Mutations in a nanobody designed against a Flavobacteriales helix-turn-helix transcriptional regulator

Target, the helix-turn-helix transcriptional regulator (possibly a single domain of it): MVDKIDFQKALGRRIKDLRETKNVSQAELAALCNFEKSNMNRIESGKTCPSSYTLYKISTALEVKLSEVTSVIS

Starting nanobody (VHH), numbered sequentially along the chain: EVQLVESGGGLVQPGGSLRLSCAASDYTSNIDLMGWYRQAPGKGREFVAAIYTSGSTAYADSVKGRFTISRDNSKNTVYLQMNSLRAEDTAVYYCAARLSGGGGFGYWGQGTQVTVSS

Folding the sequences together gives this model.
């Protein structure tokens, strides 16, 4: 069972990796999701645990499946 | 079918200003986000700014403080006020629109050239 803090860090890193693979800036992703850029930064750095709806918006904006966003253990 | 028409591009000296406009000429869909991208020769298309129908805005770090995106009350026209222009702002600027519930921008204008040169 992964600790919550470790899970948040893994999730944030996964989101950052997917975003960078798609050549989408943090500002652009925040804009597509209607987030403040500071909120996007907190998510990617693992400082907060985003809701499932927030993850859905991120997956839609990056044009990936939600399962790809939540696949934080290989 | 949504069509986007940009205007306001041109040649300007460094430190100058331009105002770009983008009008949706046929608006039969639920657009929730409009924005601007730019593409310099030999480079990829870069996000510049976006504005929601609610008025919420976002900017790329490279233009924050110099560029202002706005919309008129009709919600079919957006503007990009570009101040303190620099040579690196030279690009073709594209207007883009997203339909409600979408991921990314689905409609694009033809582009307008902005050249910053002394």
């Amino acid at each position: 069972m992964v600790d919550k803090i470790d899970f948040q860090k893994a999730l944030g890193r996964r989101i950052k990796d997917l975003r960078e693979t798609k050549n989408v800036s943090q500002a652009e992703l925040a804009a597509l999701c209607n987030f403040e850029k500071s909120n996007m930064n907190r998510i990617e750095s693992g400082k907060t645990c985003p809701s499932s709806y927030t993850l859905y918006k991120i997956s839609t904006a990056l044009e990936v499946k939600l399962s790809e966003v939540t696949s934080v253990i290989s | 079918e949504v069509q986007l028409v940009e205007s306001g591009g041109g040649l300007v000296q460094p430190g100058g200003s331009l105002r770009l406009s983008c009008a949706a000429s046929d608006y039969t869909s639920n657009i929730d986000l409009m924005g601007w991208y730019r593409q310099a020769p030999g480079k990829g298309r870069e996000f510049v700014a976006a504005i929601y129908t609610s008025g919420s805005t976002a900017y790329a770090d490279s233009v924050k403080g110099r560029f202002t995106i706005s919309r008129d009350n009709s919600k079919n026209t957006v503007y990009l006020q570009m101040n303190s222009l620099r040579a690196e702002d030279t690009a073709v600027y594209y207007c883009a629109a997203r339909l409600s519930g979408g991921g990314g921008f689905g409609y694009w204008g033809q582009g307008t050239q902005v050249t910053v040169s002394s």

All structures and effects on binding described here were predicted by computation, not measured.

Round 1. R98L, in CDR3, ranked far worse than the starting design and was discarded. The nanobody's Arg98 had formed a hydrogen bond to the backbone of target Leu32, in a helix. With leucine, the complex could not be modelled reliably, so no new contacts could be assigned. A shorter, uncharged side chain appeared to be a poor substitute here.

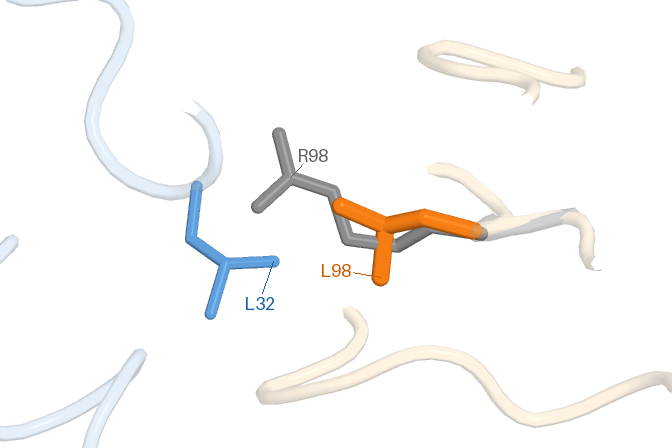
R98L overlaid on the earlier design's pose near target Leu32, with the old side chain in gray, the new one in orange and the target in blue. Each close-up shows one of several predicted models, with close polar atoms joined by dashes; some don't hold up in repeat predictions, and the text doesn't count them.

Round 2. G101N, also in CDR3, ranked about level with the starting design and was not kept. Gly101 had made no consistent contact with the target, and asparagine only grazed target Thr60, probably too lightly to matter.

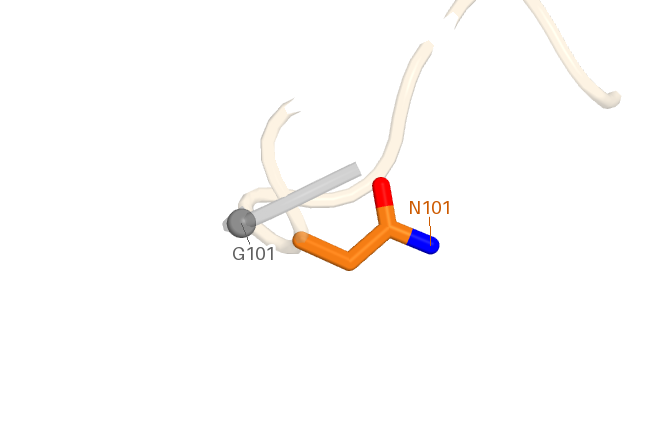
G101N, with no target residue near enough to be drawn.

Round 3. Y59W, in CDR2, left the modelled interaction essentially unchanged and was set aside. Tyrosine and tryptophan both merely brushed target Ala27, so the larger ring found no additional surface to cover.

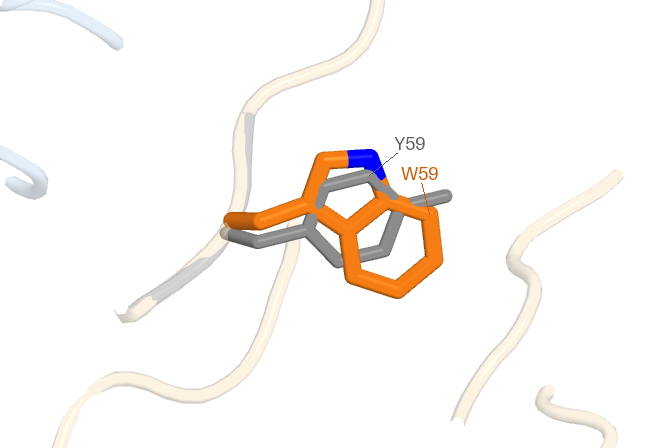
Y59W, with no target residue within drawing range.

Round 4. Y52H, in CDR2, outperformed the starting design in silico and became the best design so far. Tyr52 had rested against target Asn34, in a loop, and hydrogen-bonded to the backbone of Ala31, Leu32 and Asn34. Histidine kept the packing against Asn34 without those bonds, and the nanobody's Phe47 lost its contact with target Ala31. These losses did not explain the gain, although a smaller polar ring may have fitted more easily beside the loop.

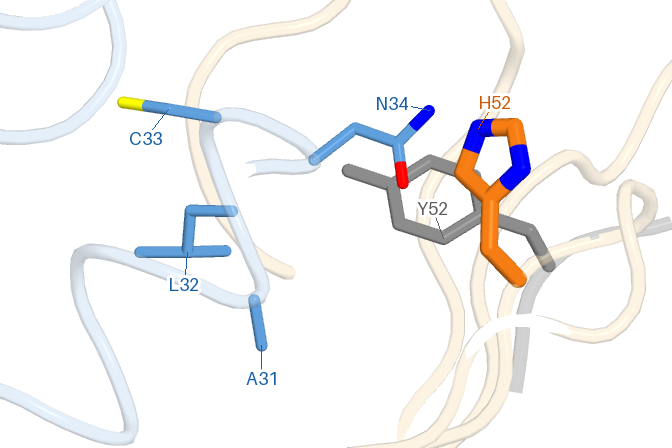
Y52H beside target Ala31, Leu32, Cys33 and Asn34.

Round 5. G103R, in CDR3, ranked about the same as the best design so far and was not adopted. Glycine had lain at the fringe of target Leu32, Thr60 and Ala61, whereas arginine lay against Thr60 and Glu63. Although it reached an oppositely charged residue, no salt bridge was seen.

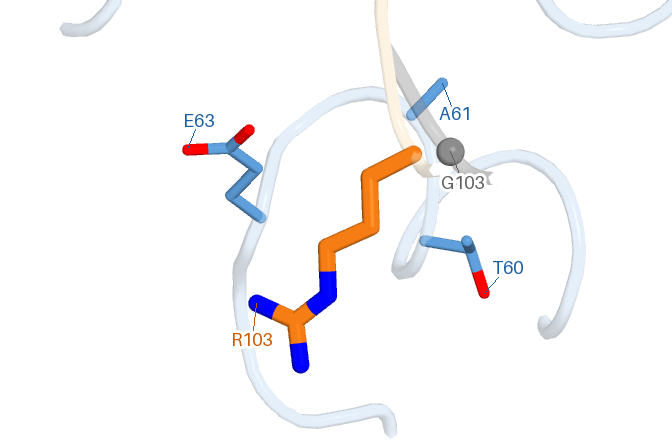
G103R with target Thr60, Ala61 and Glu63.

Round 6. A58N, in CDR2, made the modelled interaction stronger and was carried forward with Y52H. Alanine had contacted only target Ala31. Asparagine packed against both Ala30 and Ala31 and formed a hydrogen bond to the backbone of Phe35, while the nanobody's Phe47 regained its contact with Ala31. A compact, neutral amide probably suited this site because it could cover the helix and bond to the adjoining loop at once.

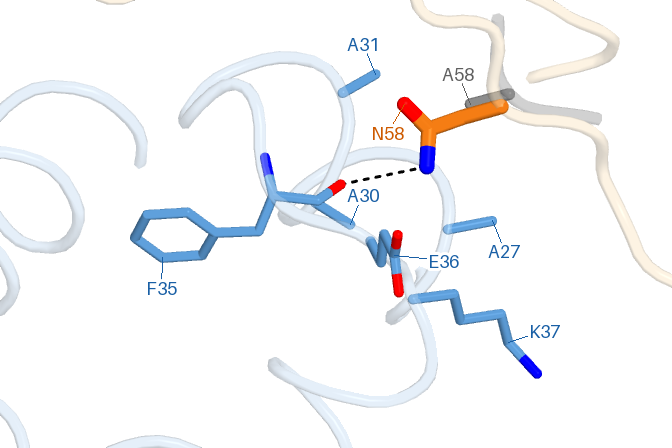
A58N among target Ala27, Ala30, Ala31, Phe35, Glu36 and Lys37.

Round 7. Y59M, in CDR2, ranked neither better nor worse than the best design so far and was dropped. Flexible methionine skimmed target Ala27 just as tyrosine had, suggesting that the aromatic ring contributed little to the interface.

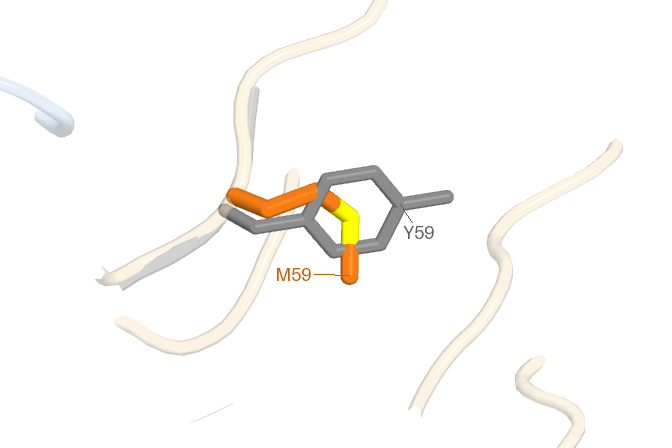
Y59M, with no target residue close enough to appear.

Round 8. N58E, in CDR2, underperformed the best design so far in silico, and Asn58 was retained. Glutamate preserved the packing against target Ala30 and Ala31, but its hydrogen bond went to the backbone of Lys37 instead of Phe35. It also brought a negative charge close to target Glu36. Repulsion between the two carboxylates was a likely cause, perhaps compounded by the lost bond to Phe35.

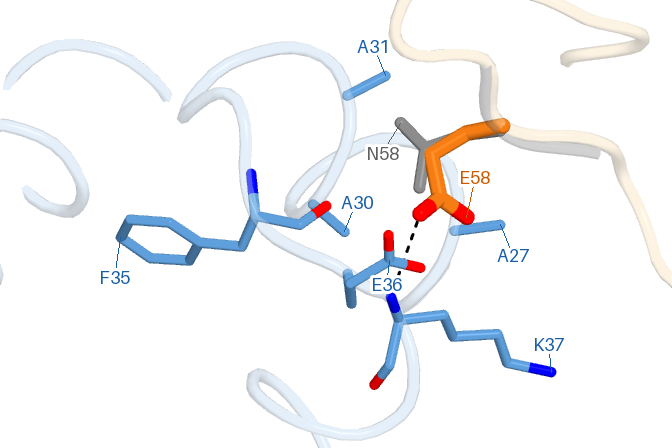
N58E among target Ala27, Ala30, Ala31, Phe35, Glu36 and Lys37.

Round 9. L33E, in CDR1, made the modelled interaction much weaker and was rejected. In the best design so far, the nanobody's Leu33 lay against target Ala31 and Leu32, whereas glutamate reached only Ala31. The mutation removed a leucine-to-leucine contact and put a charge against a nonpolar helical surface, which would offer little compensation for the water a carboxylate must shed.

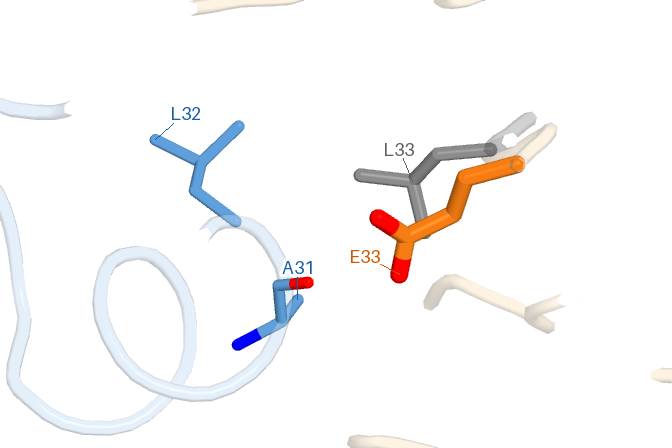
L33E facing target Ala31 and Leu32.

Round 10. R98L, in CDR3 and now combined with His52 and Asn58, ranked worse than the best design so far and was discarded. Arginine had both hydrogen-bonded to the backbone of target Leu32 and packed against that residue, while leucine made only glancing contact. A hydrophobic side chain was thus not sufficient even beside a target leucine, possibly because it lacked arginine's reach or charge.

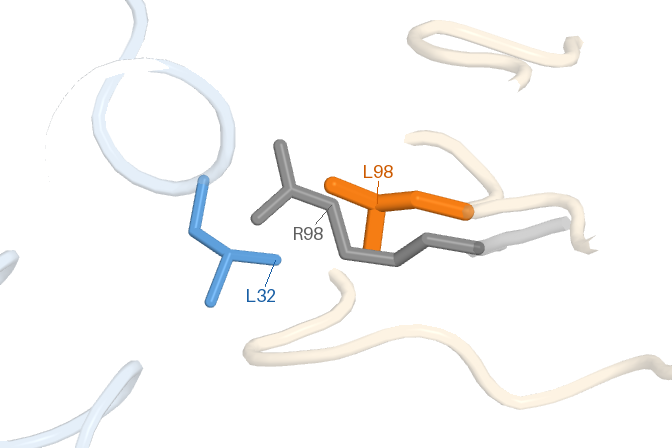
R98L next to target Leu32.

Round 11. S54T, in CDR2, produced no appreciable change in the modelled interaction and was not kept. Serine and threonine each lay at the margin of target Asn34, and the extra methyl group made no new contact.

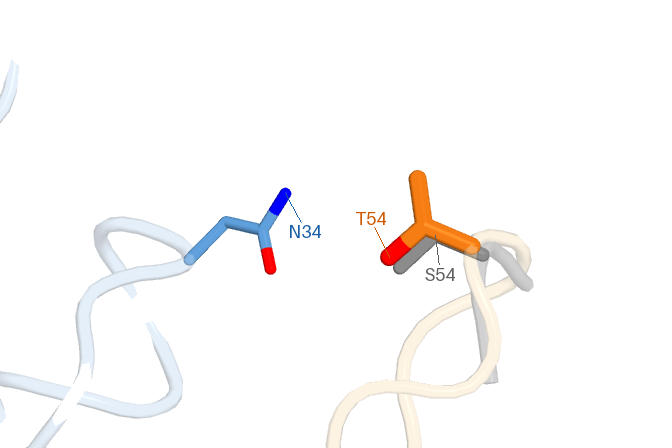
S54T next to target Asn34.

Round 12. R98K, in CDR3, performed on a par with the best design so far in silico, and Arg98 stayed. Lysine lost the hydrogen bond to target Leu32 and touched that residue only lightly, much as leucine had. The contacts therefore did not explain why lysine was tolerated. A long, positively charged side chain may have mattered more than the bond itself.

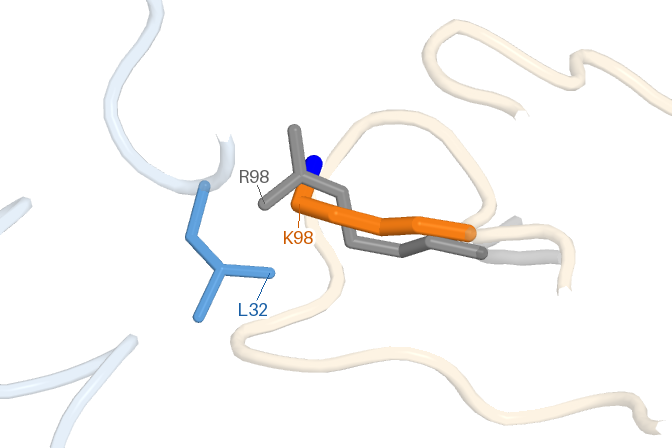
R98K next to target Leu32.

Round 13. G103A, in CDR3, left the ranking about where it was and was not carried forward. Alanine settled against target Thr60 in place of glycine's faint contacts with Leu32, Thr60 and Ala61, while the nanobody's Arg98 stopped packing against target Leu32. The gain and loss may have cancelled, or both may have been minor.

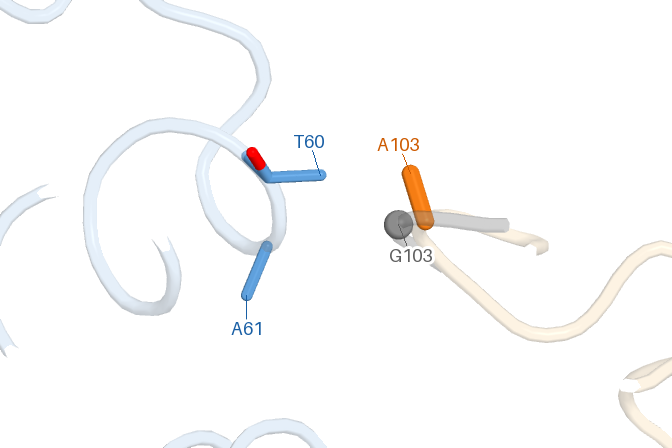
G103A with target Thr60 and Ala61.

Round 14. N58H, in CDR2, roughly matched the best design so far in silico and did not replace it. Histidine kept the contact with target Ala31 and the hydrogen bond to the Phe35 backbone, but exchanged Ala30 for packing and a hydrogen bond with Asn34. Both histidine and asparagine reached Phe35 without carrying a negative charge, which may explain why they fared alike.

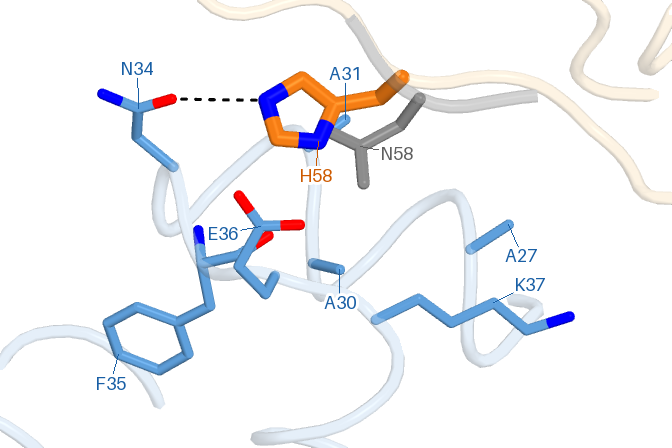
N58H among target Ala27, Ala30, Ala31, Asn34, Phe35, Glu36 and Lys37.

Round 15. S56L, in CDR2, ranked better than the best design so far and was retained alongside Y52H/A58N. Serine had only just reached target Asn34, whereas leucine lay along Asn34, Phe35 and Glu36. The larger nonpolar side chain probably helped by covering loop surface that serine had left open, since even polar residues offer carbon atoms to pack against.

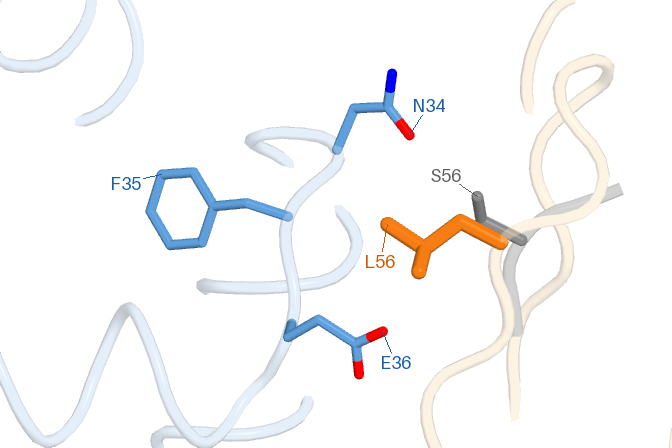
S56L alongside target Asn34, Phe35 and Glu36.

Round 16. L56M, in CDR2, left the modelled interaction about as strong as before, and Leu56 was kept. Methionine held the contacts with target Phe35 and Glu36 but gave up Asn34, which gained a hydrogen bond from the nanobody's Ser54. The position appeared to accept either a branched or a linear hydrophobic side chain of this size.

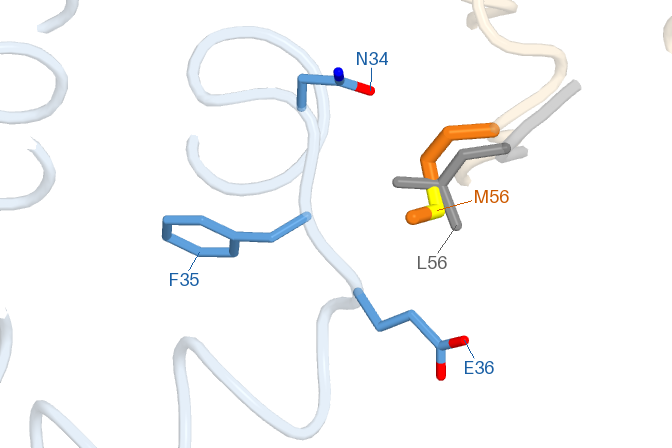
L56M alongside target Asn34, Phe35 and Glu36.

Round 17. G103S, in CDR3, ranked alongside the best design so far and was set aside. Like alanine, serine traded glycine's marginal contacts for packing against target Thr60, and the nanobody's Arg98 again ceased to pack against target Leu32. The hydroxyl group added no hydrogen bond to the target.

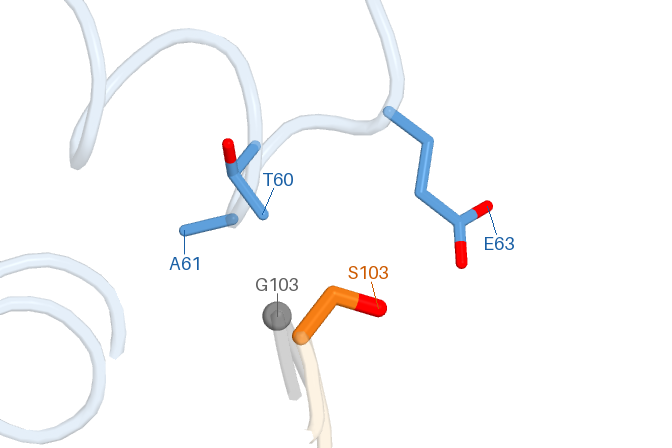
G103S with target Thr60, Ala61 and Glu63.

Round 18. Y59F, in CDR2, made no clear difference in silico and was not adopted. Removing the hydroxyl left the same slight contact with target Ala27, consistent with a position at the edge of the interface.

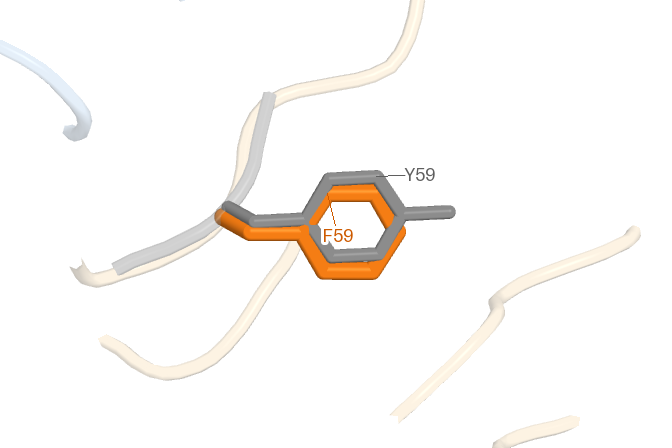
Y59F, with no target residue near enough to be shown.

Round 19. R98V, in CDR3, ranked far worse than the best design so far and was rejected. Arginine had packed against target Leu32 and bonded to its backbone, but with valine no trustworthy arrangement of the complex emerged. Together with the leucine and lysine results, this suggested a need for length, positive charge or both, which these variants could not separate.

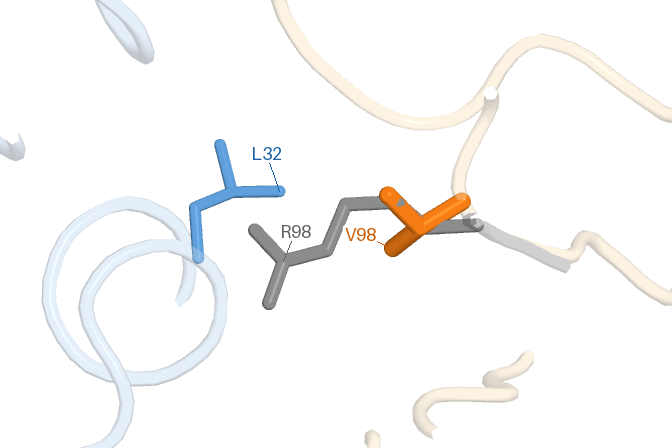
R98V overlaid on the earlier design's pose near target Leu32.

The best design overall was the Y52H/S56L/A58N variant from round 15. It ranked far better than the starting design, and its interface was predicted with confidence.

Final sequence: EVQLVESGGGLVQPGGSLRLSCAASDYTSNIDLMGWYRQAPGKGREFVAAIHTSGLTNYADSVKGRFTISRDNSKNTVYLQMNSLRAEDTAVYYCAARLSGGGGFGYWGQGTQVTVSS

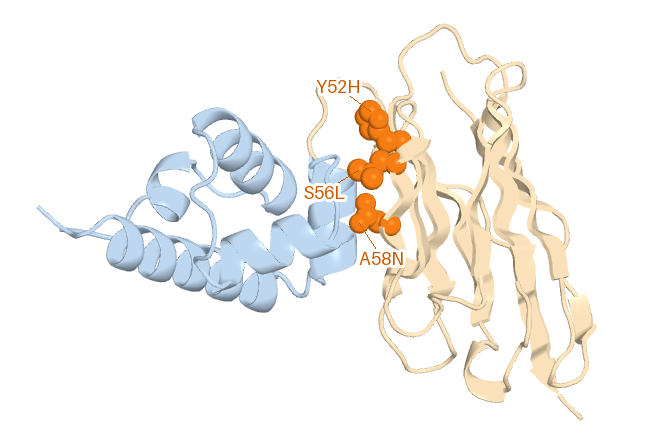
The final complex, with the target in pale blue, the nanobody in pale orange and the side chains that differ from the start as orange spheres.

The predictions favored a binder that covered the target's helical surface from Ala27 to Leu32 and continued onto the Asn34–Glu36 loop. In the final model, target Leu32 was met by the nanobody's Leu33, Arg98 and Phe105. Hydrophobic leucine was strongly preferred to glutamate at position 33, and position 98 did best with a long, basic side chain, either arginine or lysine. In the framework, Tyr37 hydrogen-bonded to target Glu28, Phe47 lay against Ala27, Glu28 and Ala31, and Asp61 formed a salt bridge with Lys37. These three residues and Phe105 were never mutated, so their importance was inferred from contacts alone.

All the predicted gains came from CDR2 residues facing the target's loop. Position 52 favored histidine over tyrosine, and in the final model His52 both packed against and hydrogen-bonded to target Asn34. Position 56 favored a sizeable hydrophobic residue, leucine or methionine, over target Phe35 and Glu36. Position 58 favored asparagine or histidine, polar residues able to bond to the backbone of target Phe35, with Asn58 also reaching that of Lys37 in the final model.

The substitutions tried at nanobody positions 54, 59, 101 and 103 brought no predicted benefit, even where they added contacts near target Thr60. The predictions argued against an acidic side chain at position 33 facing the nonpolar helix, an acidic one at position 58 near target Glu36, and shorter aliphatic residues such as leucine or valine at position 98.